# Fitting a Helical Binder to an Aromatic, Basic Surface

The target is a helix-turn-helix transcriptional regulator from bacteria, a member of a family that binds DNA to control genes. The binder is a 94-residue helical miniprotein. Numbering runs along each chain as shown.

Target sequence: MFFFAITELIPSHYSLSKKEFSRKEHLCWQFWELVIKHSHQHRDVAYYANSLSITPFYLSQLTKQYFNDVPKTLINRQVILKIKALLTHTTLSVNEIAIKLHFDDPSYLCRYFKRETDCSLSGYRQQYQRQ

Starting binder sequence: MSLEELIRRYVEESLEAIKRGDEEELRRKHAEFLEKFRDVPLEEVEQILERAQQIAMQVMSPQRPLVFMYSLGEEYIKFLGARFRRAQAAGGAQ

A model of the two together, with the target as the first chain:
Amino acid sequence: MFFFAITELIPSHYSLSKKEFSRKEHLCWQFWELVIKHSHQHRDVAYYANSLSITPFYLSQLTKQYFNDVPKTLINRQVILKIKALLTHTTLSVNEIAIKLHFDDPSYLCRYFKRETDCSLSGYRQQYQRQ
Amino acid sequence: MSLEELIRRYVEESLEAIKRGDEEELRRKHAEFLEKFRDVPLEEVEQILERAQQIAMQVMSPQRPLVFMYSLGEEYIKFLGARFRRAQAAGGAQ
């Protein structure tokens, strides 16, 4: 499940595949399932496009059509949710979060989170600890 | 009402909020739903949320299930934070 995948890293057992989906819709939901499962480790669009055996350009067209957003934005949003969950559900240090989510180093994790949320990791955690 | 009926009603009401573009109502629906499970083991809560996502994918248009899932994720973070703080106040593990 997409929230348990952070804490236990357990893949979802449910498939989004239904015959009532068009082939394009099916690819979009397969992309989303892969993002839920792998965004803690793979943040690049090429990884997901390759996993689906399509080009990054075609993937971008699909997600714009069906999700109104580009793949990079969808991936980043999910990664940010996973970081926020760890900040609020655990006492893991910045270094431990960087290791758990496969960031090269804690400084990169800090810049990534600040860029995407306009908030520091410690500031975000402090806000939730005072509630 | 059964758990299945409760989940289905929640998803359908959330869809109506999405159709109206009412973000505050949608967040409130998520919060009210999660509150029903405040003391339920986290594994079971996540199974319930997984079922809600399956229903959302079946009953909503392609764009709307993603709207539902992201807004639920944001409220779930608040739910997790509240559980963590309650566990710390009771002297629980971190």

The site poses a mixed chemical problem. Target residues Phe3, Trp29, Trp32 and Phe67 offer broad greasy surfaces, while Arg77 and Lys84 bring positive charge. A binder must cover the first and satisfy the second. Its helices 3 and 4 do most of this work.

Every verdict on binding below comes from a computed estimate of the interface, and the structures are modelled too; nothing here is measured. Each design changes the current lead, which starts as the sequence above.

## 1. E46S

The swap E46S is on binder helix 3. Glu46 lies against target Phe3, and its side chain hydrogen-bonds to the backbone of target Phe4.

Binding with E46S is predicted to worsen, so the current lead stays. The model gives no reliable placement for Ser46. A likely reason is that serine is too short to replace glutamate's reach.

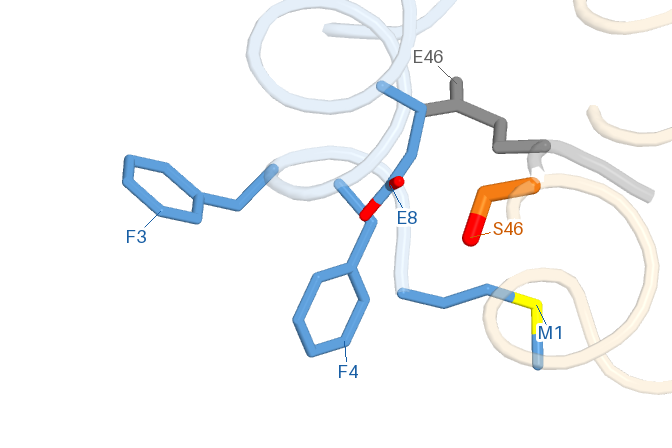
E46S, with the old side chain in gray, the new one in orange, and target residues Met1, Phe3, Phe4 and Glu8 in blue. Here and below, any dashes link polar atoms that lie close in one sampled model; only those that persist from model to model count as bonds in the text.

## 2. K78V

The swap K78V is on binder helix 4, where Lys78 only grazes target Tyr128.

Per the model, K78V probably lowers affinity for the target by a wide margin, and the lead is unchanged. Val78 has no dependable modelled position, and the slight contact made by Lys78 does not explain so large a loss.

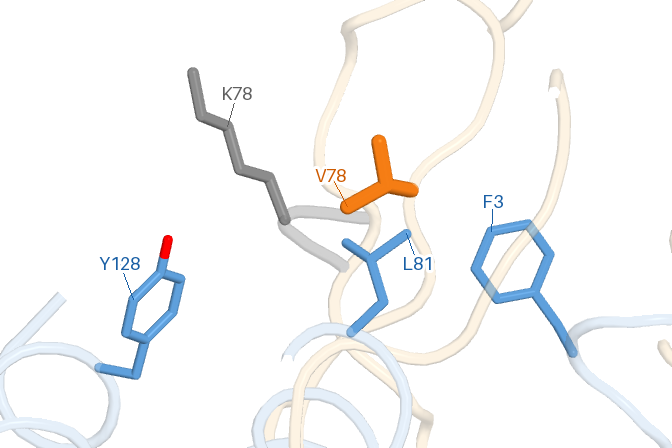
K78V, laid onto the earlier design's pose, with target residues Phe3, Leu81 and Tyr128.

## 3. E50D and Y70K

Two swaps come together. On helix 3, E50D shortens an acid that has no steady target contact. On helix 4, Y70K replaces a tyrosine that covers target Trp32, Leu74 and Arg77 and hydrogen-bonds to the backbone of Leu74.

Should E50D and Y70K be made, recognition of the target is predicted to deteriorate, and the lead stays. Neither new residue is placed with confidence. Putting a lysine near Arg77 probably adds charge repulsion, though the pair is not separated here.

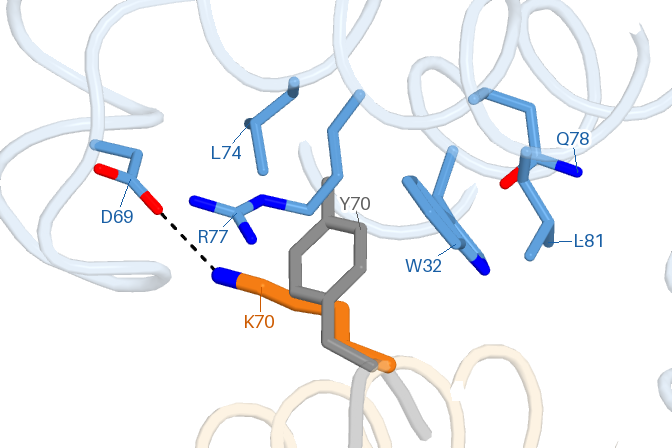
Y70K, with target residues Trp32, Asp69, Leu74, Arg77, Gln78 and Leu81.

## 4. P65Y and K78I

Both swaps are on helix 4. Pro65 sits against target Trp29, and Lys78 grazes target Tyr128.

Following P65Y and K78I, this binder is predicted to bind the target more tightly, and both swaps carry forward. The pose shifts. Tyr65 keeps the Trp29 contact, and Ile78 now rests on Tyr128. Binder Pro62 gains Trp29, while Tyr70 trades Trp32 and Leu74 for Leu81. The new aromatic and greasy surface may help, but the pair shares the credit, and K78V shows that a greasy residue at 78 is not enough by itself.

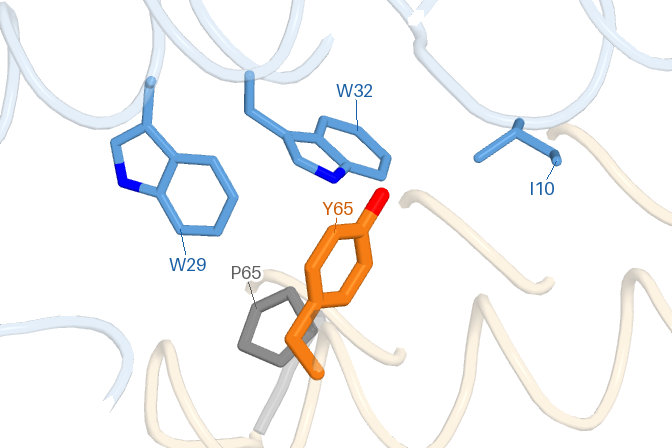
P65Y, with target residues Ile10, Trp29 and Trp32.

## 5. Y65F and M69E

Both swaps are on helix 4. Tyr65 covers target Trp29, and Met69 lightly touches target Leu9 and Ile10.

Binding with Y65F and M69E is predicted to worsen greatly, so the lead stays. Neither replacement has a trustworthy position. A charged glutamate probably suits greasy Leu9 and Ile10 poorly, but the share owed to Y65F is unknown.

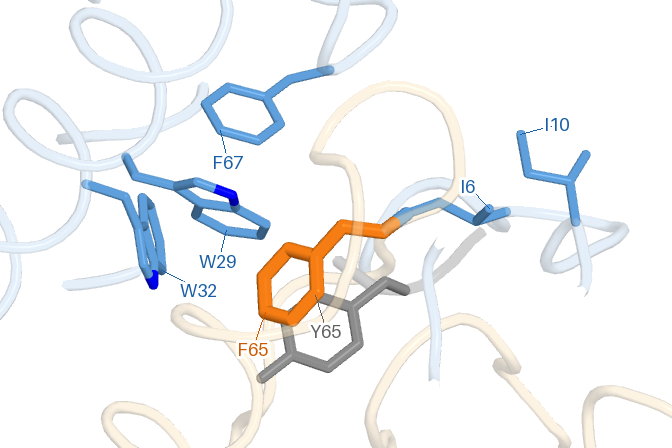
Y65F, with target residues Ile6, Ile10, Trp29, Trp32 and Phe67.

## 6. E46V and P62W

E46V is on helix 3, where Glu46 now only skims target Ala5. P62W is at the start of helix 4, where Pro62 sits against target Trp29, Tyr66 and Phe67.

Per the model, E46V and P62W together probably lower affinity for the target by a wide margin, and neither is kept. Yet contacts are gained: Val46 meets Leu9, and Trp62 reaches Phe21, Glu25, Trp29 and Phe67, with a hydrogen bond to Glu25. Binder Gln63 loses a backbone hydrogen bond with Tyr66. The bulky tryptophan may disturb its neighbor, but the pair cannot be untangled.

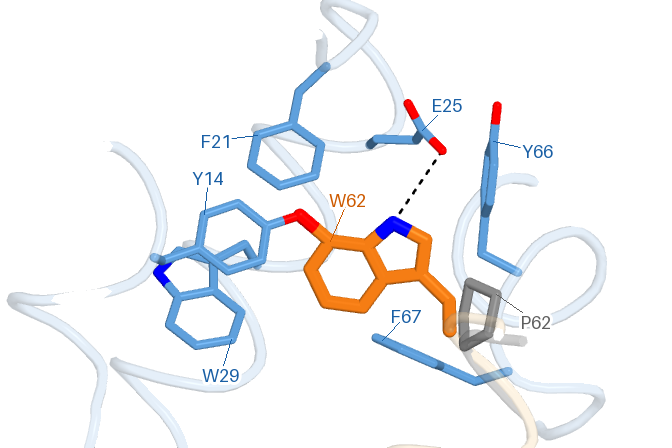
P62W, with target residues Tyr14, Phe21, Glu25, Trp29, Tyr66 and Phe67.

## 7. L66F

The swap L66F is on helix 4, where Leu66 fits against target Trp32 and Phe67.

Should L66F be made, recognition of the target is predicted to deteriorate sharply, and the lead stays. Phe66 holds both contacts and adds Trp29. Around it, Pro62 gives up Phe67 for Glu25, and Gln63 loses Phe67 and its backbone hydrogen bond with Tyr66. The larger ring probably crowds this spot.

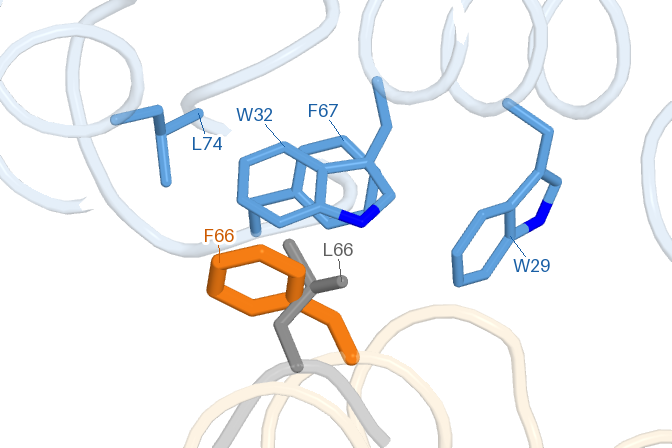
L66F, with target residues Trp29, Trp32, Phe67 and Leu74.

## 8. L66Y and R85A

Both swaps are on helix 4. Leu66 covers target Trp32 and Phe67, and the side chain of Arg85 hydrogen-bonds to the backbone of target Tyr128.

Following L66Y and R85A, this binder is predicted to bind the target far less tightly, and the lead stays. Tyr66 adds Leu74 and Arg77, including a hydrogen bond to Arg77, but Ala85 has no steady contact and Gln63 leaves Asn68. Alanine cannot replace arginine's polar reach, which may contribute; the two swaps remain unseparated.

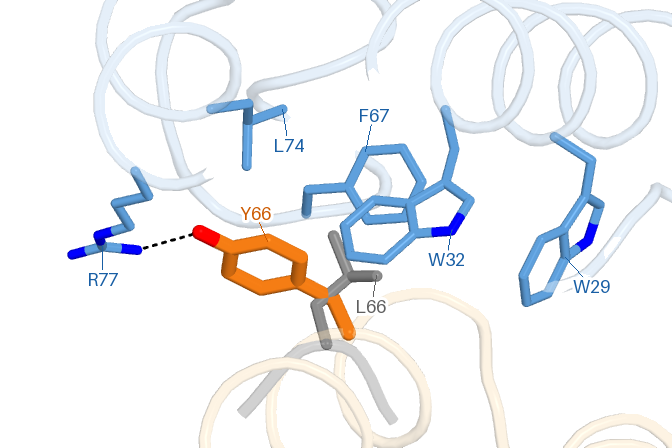
L66Y, with target residues Trp29, Trp32, Phe67, Leu74 and Arg77.

## 9. A93G

The swap A93G is in the loop at the binder's tail, where Ala93 has no steady target contact.

Binding with A93G is predicted to hold, about level with the current lead, which stays. Gly93 makes no steady contact either, so the swap probably lies outside the interface.

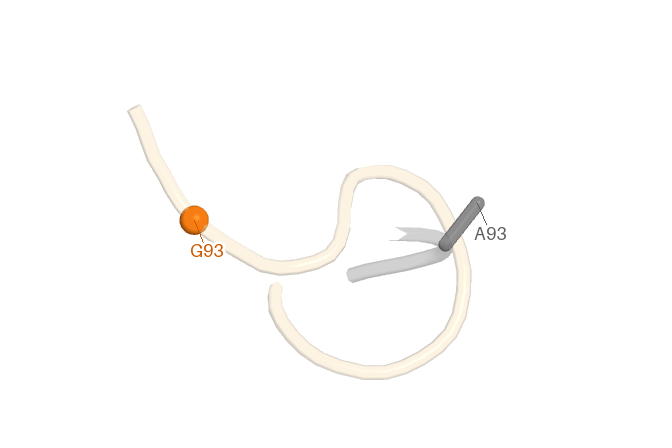
A93G, with the old binder laid onto the new pose and no target residue close enough to be drawn.

## 10. E50T

The swap E50T is on helix 3, where Glu50 now hydrogen-bonds to target Ser12.

Per the model, E50T probably does not alter affinity for the target, and the lead stays. Thr50 makes no steady contact, and Gln63 loses its backbone hydrogen bond with Tyr66. The hydrogen bond to Ser12 is probably worth little.

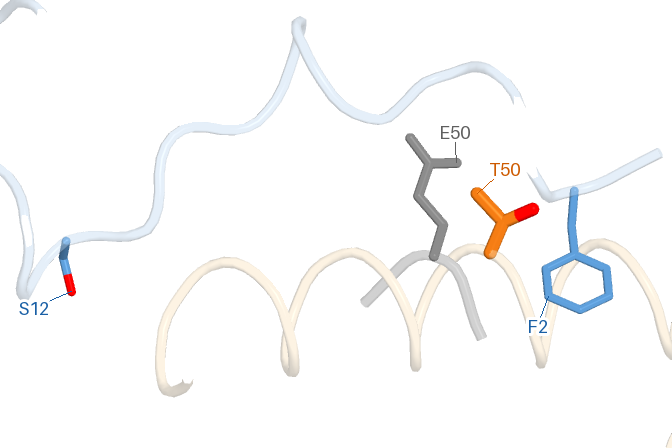
E50T, with target residues Phe2 and Ser12.

## 11. M69E

The swap M69E is on helix 4, and now stands alone. Met69 lightly touches target Leu9 and Ile10.

Should M69E be made, recognition of the target is predicted to deteriorate sharply, and the lead stays. Glu69 has no reliable placement. An acid is probably unwelcome beside these greasy residues. M69E alone is damaging enough that Y65F, its earlier partner, stays unjudged.

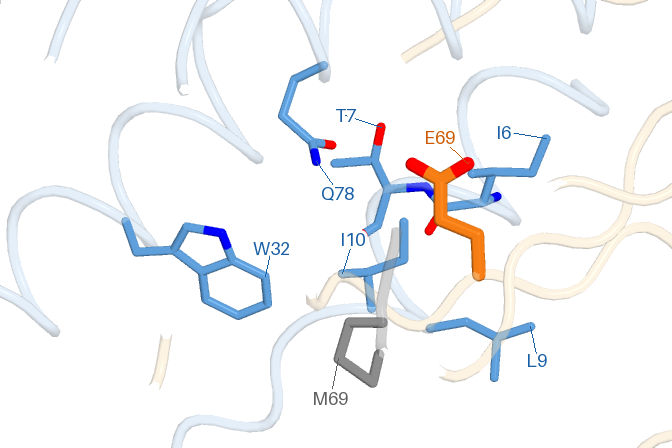
M69E, laid onto the earlier design's pose, with target residues Ile6, Thr7, Leu9, Ile10, Trp32 and Gln78.

## 12. Y65P

The swap Y65P, on helix 4, restores the starting residue while keeping Ile78. Tyr65 covers target Trp29.

Following Y65P, this binder is predicted to bind the target far less tightly, and the lead stays. The model cannot settle Pro65. Proline lacks an aromatic ring to set against Trp29, a probable factor.

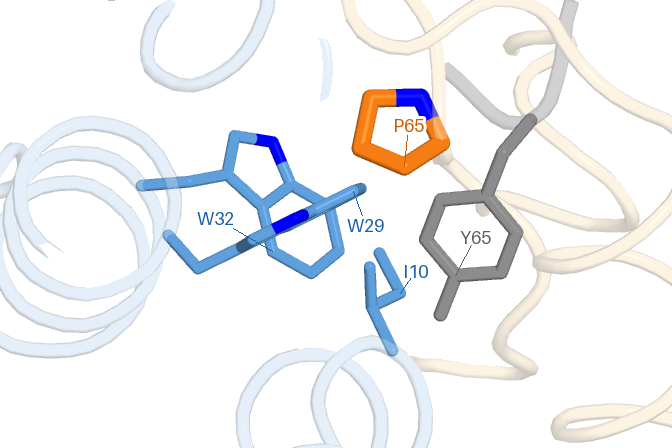
Y65P, laid onto the earlier design's pose, with target residues Ile10, Trp29 and Trp32.

## 13. G73S

The swap G73S is on helix 4, where Gly73 barely meets target Leu81.

Binding with G73S is predicted to improve greatly, and the swap carries forward. Ser73 now rests on Leu81. Elsewhere, binder Gln54 gains His13, Met57 gains Tyr14 and Leu66 gains Trp29. Serine probably helps by adding a small side chain where glycine has none.

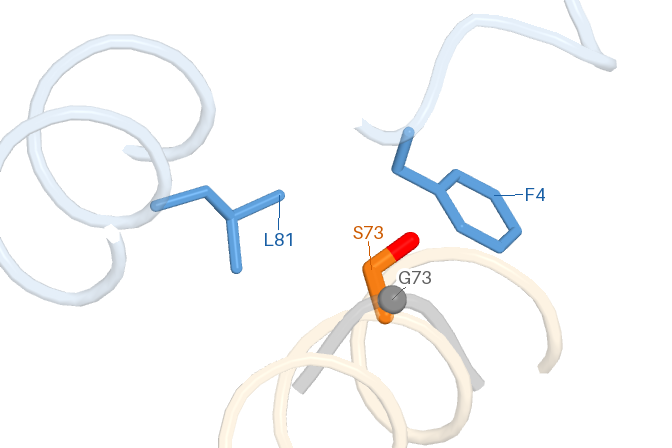
G73S, with target residues Phe4 and Leu81.

## 14. Q53Y and R85S

Q53Y is on helix 3, where Gln53 has no steady target contact. R85S is on helix 4, where the side chain of Arg85 hydrogen-bonds to the backbone of target Tyr128, Gln129 and Gln131 and lies along both glutamines.

Per the model, Q53Y and R85S together probably lower affinity for the target by a wide margin, and the lead stays. Tyr53 gains His13 and Met69 gains Trp32, but Ser85 only skims Gln129 and Gln131. Serine is probably too short for arginine's role, though Q53Y may also matter.

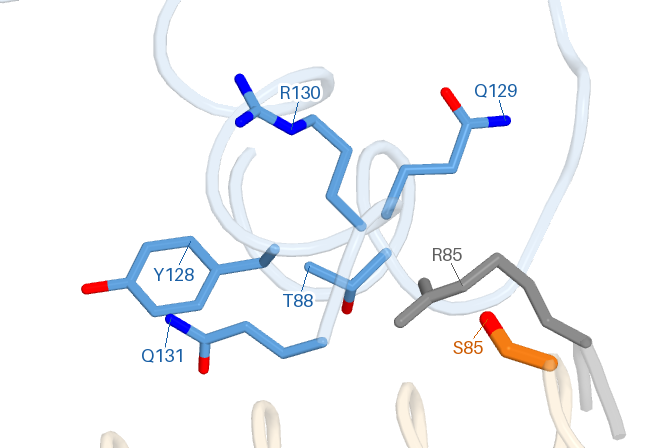
R85S, with target residues Thr88, Tyr128, Gln129, Arg130 and Gln131.

## 15. M69Y

The swap M69Y is on helix 4, where Met69 now has no steady target contact.

Should M69Y be made, recognition of the target is predicted to improve, and the swap carries forward. The pose shifts. Tyr69 covers Phe2, Trp32 and Gln78 and hydrogen-bonds to Gln78. Glu46 and Leu49 both reach Phe2, while some contacts made by Gln54, Leu66 and Ile77 disappear. Tyrosine probably suits this mixed spot by pairing an aromatic ring with a polar group.

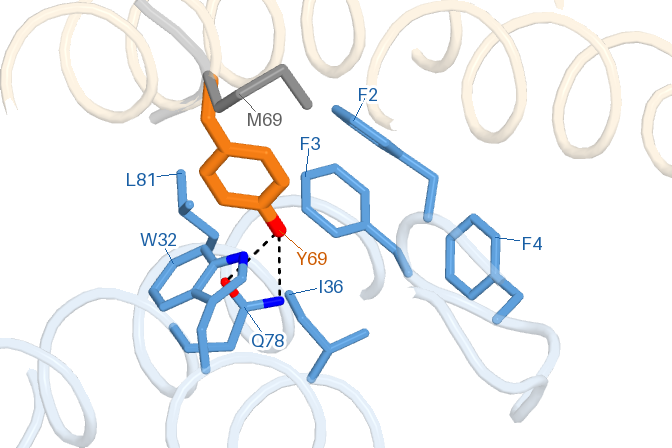
M69Y, with target residues Phe2, Phe3, Phe4, Trp32, Ile36, Gln78 and Leu81.

## 16. Q53S

The swap Q53S is on helix 3, where Gln53 now lies against target Phe2.

Following Q53S, this binder is predicted to bind the target about as tightly as the current lead, which stays. Ser53 has no steady contact. Glu50 gains Ala5 and Phe84 gains Gln129, while Ile77 leaves Ala85. Gln53's contact is probably dispensable.

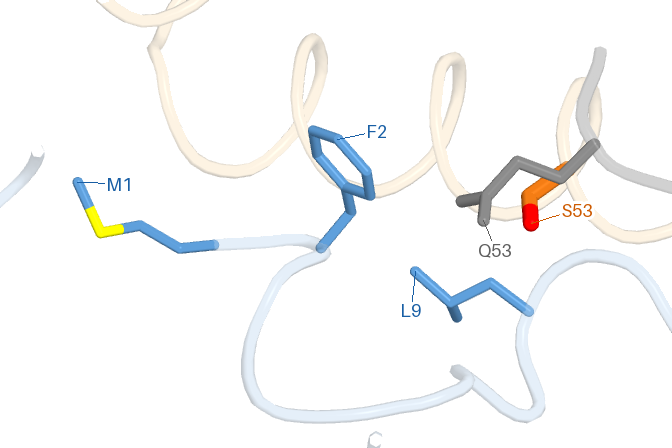
Q53S, with target residues Met1, Phe2 and Leu9.

## 17. L42I

The swap L42I is on helix 3, where Leu42 touches target His89.

Binding with L42I is predicted to hold about level, and the lead stays. Ile42 loses the steady His89 contact, which probably contributes little.

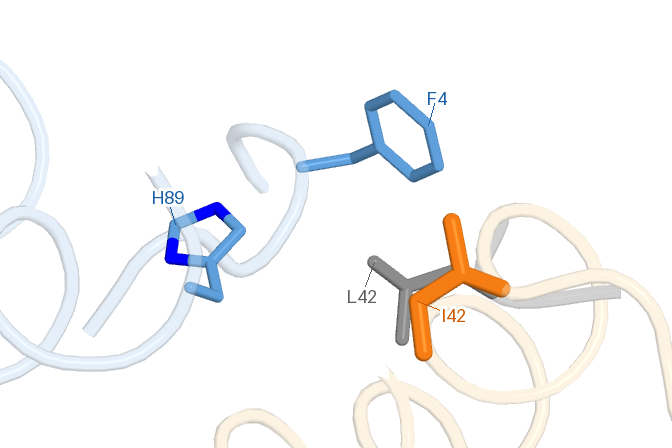
L42I, with target residues Phe4 and His89.

## 18. Y69S

The swap Y69S is on helix 4, where Tyr69 covers target Phe2, Trp32 and Gln78 and hydrogen-bonds to Gln78.

Per the model, Y69S probably lowers affinity for the target, and the lead stays. The pose shifts, Ser69 makes only glancing contacts, and Glu46 and Leu49 lose Phe2. New contacts with Ile6, Leu9 and Ile10 appear elsewhere. The missing aromatic ring is a likely cause.

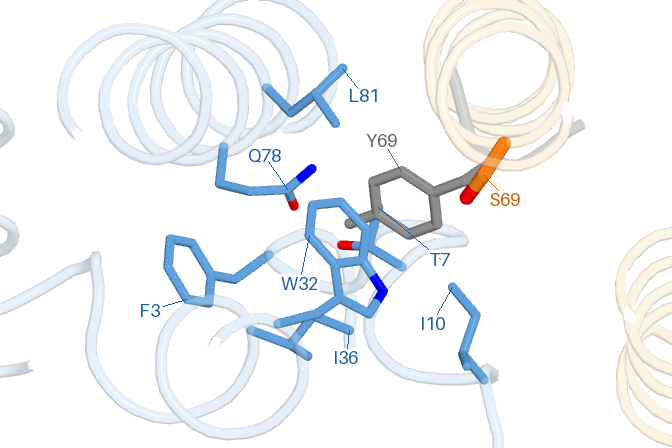
Y69S, with target residues Phe3, Thr7, Ile10, Trp32, Ile36, Gln78 and Leu81.

## 19. Y70V and E74L

Both swaps are on helix 4. Tyr70 covers target Trp32, Arg77 and Leu81, and Glu74 forms a salt bridge with target Lys84.

Should Y70V and E74L be made, recognition of the target is predicted to deteriorate, and the lead stays. Val70 keeps only Arg77, and Leu74 meets Leu81 instead of pairing with Lys84. Lost aromatic surface and lost charge pairing may both count, in unknown shares.

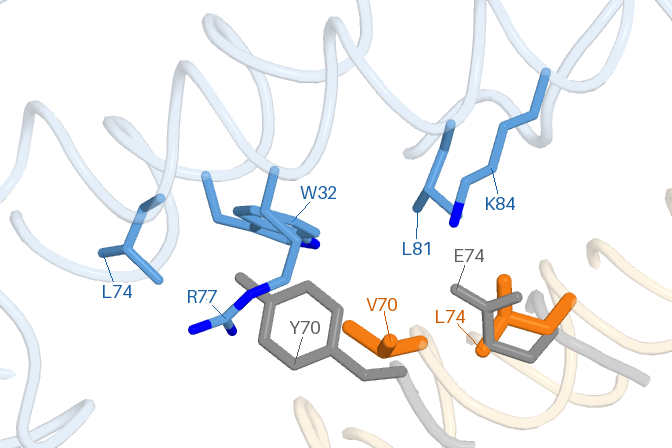
Y70V and E74L, with target residues Trp32, Leu74, Arg77, Leu81 and Lys84.

## The best design and what this target wants

The best design carries P65Y, K78I, G73S and M69Y, and is predicted to bind far more tightly than the start.

Final binder sequence: MSLEELIRRYVEESLEAIKRGDEEELRRKHAEFLEKFRDVPLEEVEQILERAQQIAMQVMSPQRYLVFYYSLSEEYIIFLGARFRRAQAAGGAQ

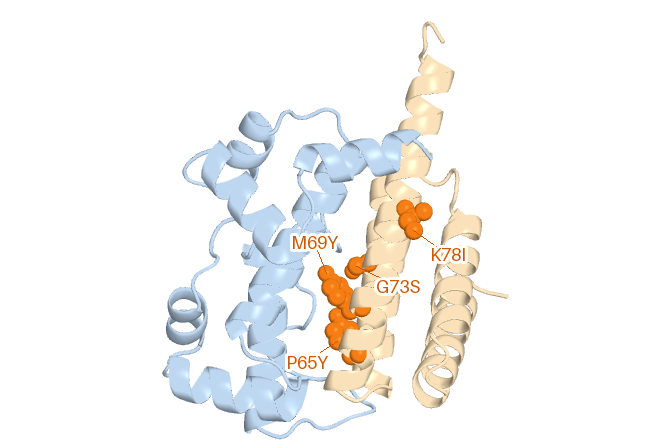
The whole final complex, with the target in pale blue, the binder in pale orange, and side chains that differ from the start as orange spheres.

The predictions favor a helix 4 that meets the target's aromatic surface with carefully sized side chains. Position 69 has the clearest preference: tyrosine does best, methionine trails it, serine loses ground, and glutamate is the one to avoid. Position 65 favors tyrosine over proline beside Trp29, while phenylalanine there remains unresolved. At 66, leucine is favored; phenylalanine fares far worse despite touching more, and tyrosine also fails, though alongside R85A. At 73, serine is preferred to glycine.

Polar partners matter at the edges. Glutamate at 46 is favored over serine. Keeping Arg85, Tyr70 and Glu74 looks prudent, but each was changed only alongside another residue. Isoleucine at 78 belongs to a successful pair, whereas valine, tried in the starting design, does poorly for reasons the contacts do not reveal.

Positions 42, 50, 53 and 93 tolerate the single swaps tried, so they offer room for other needs. The broader lesson is that more contacts do not guarantee a better prediction: size, charge and the neighbors' fit need checking together.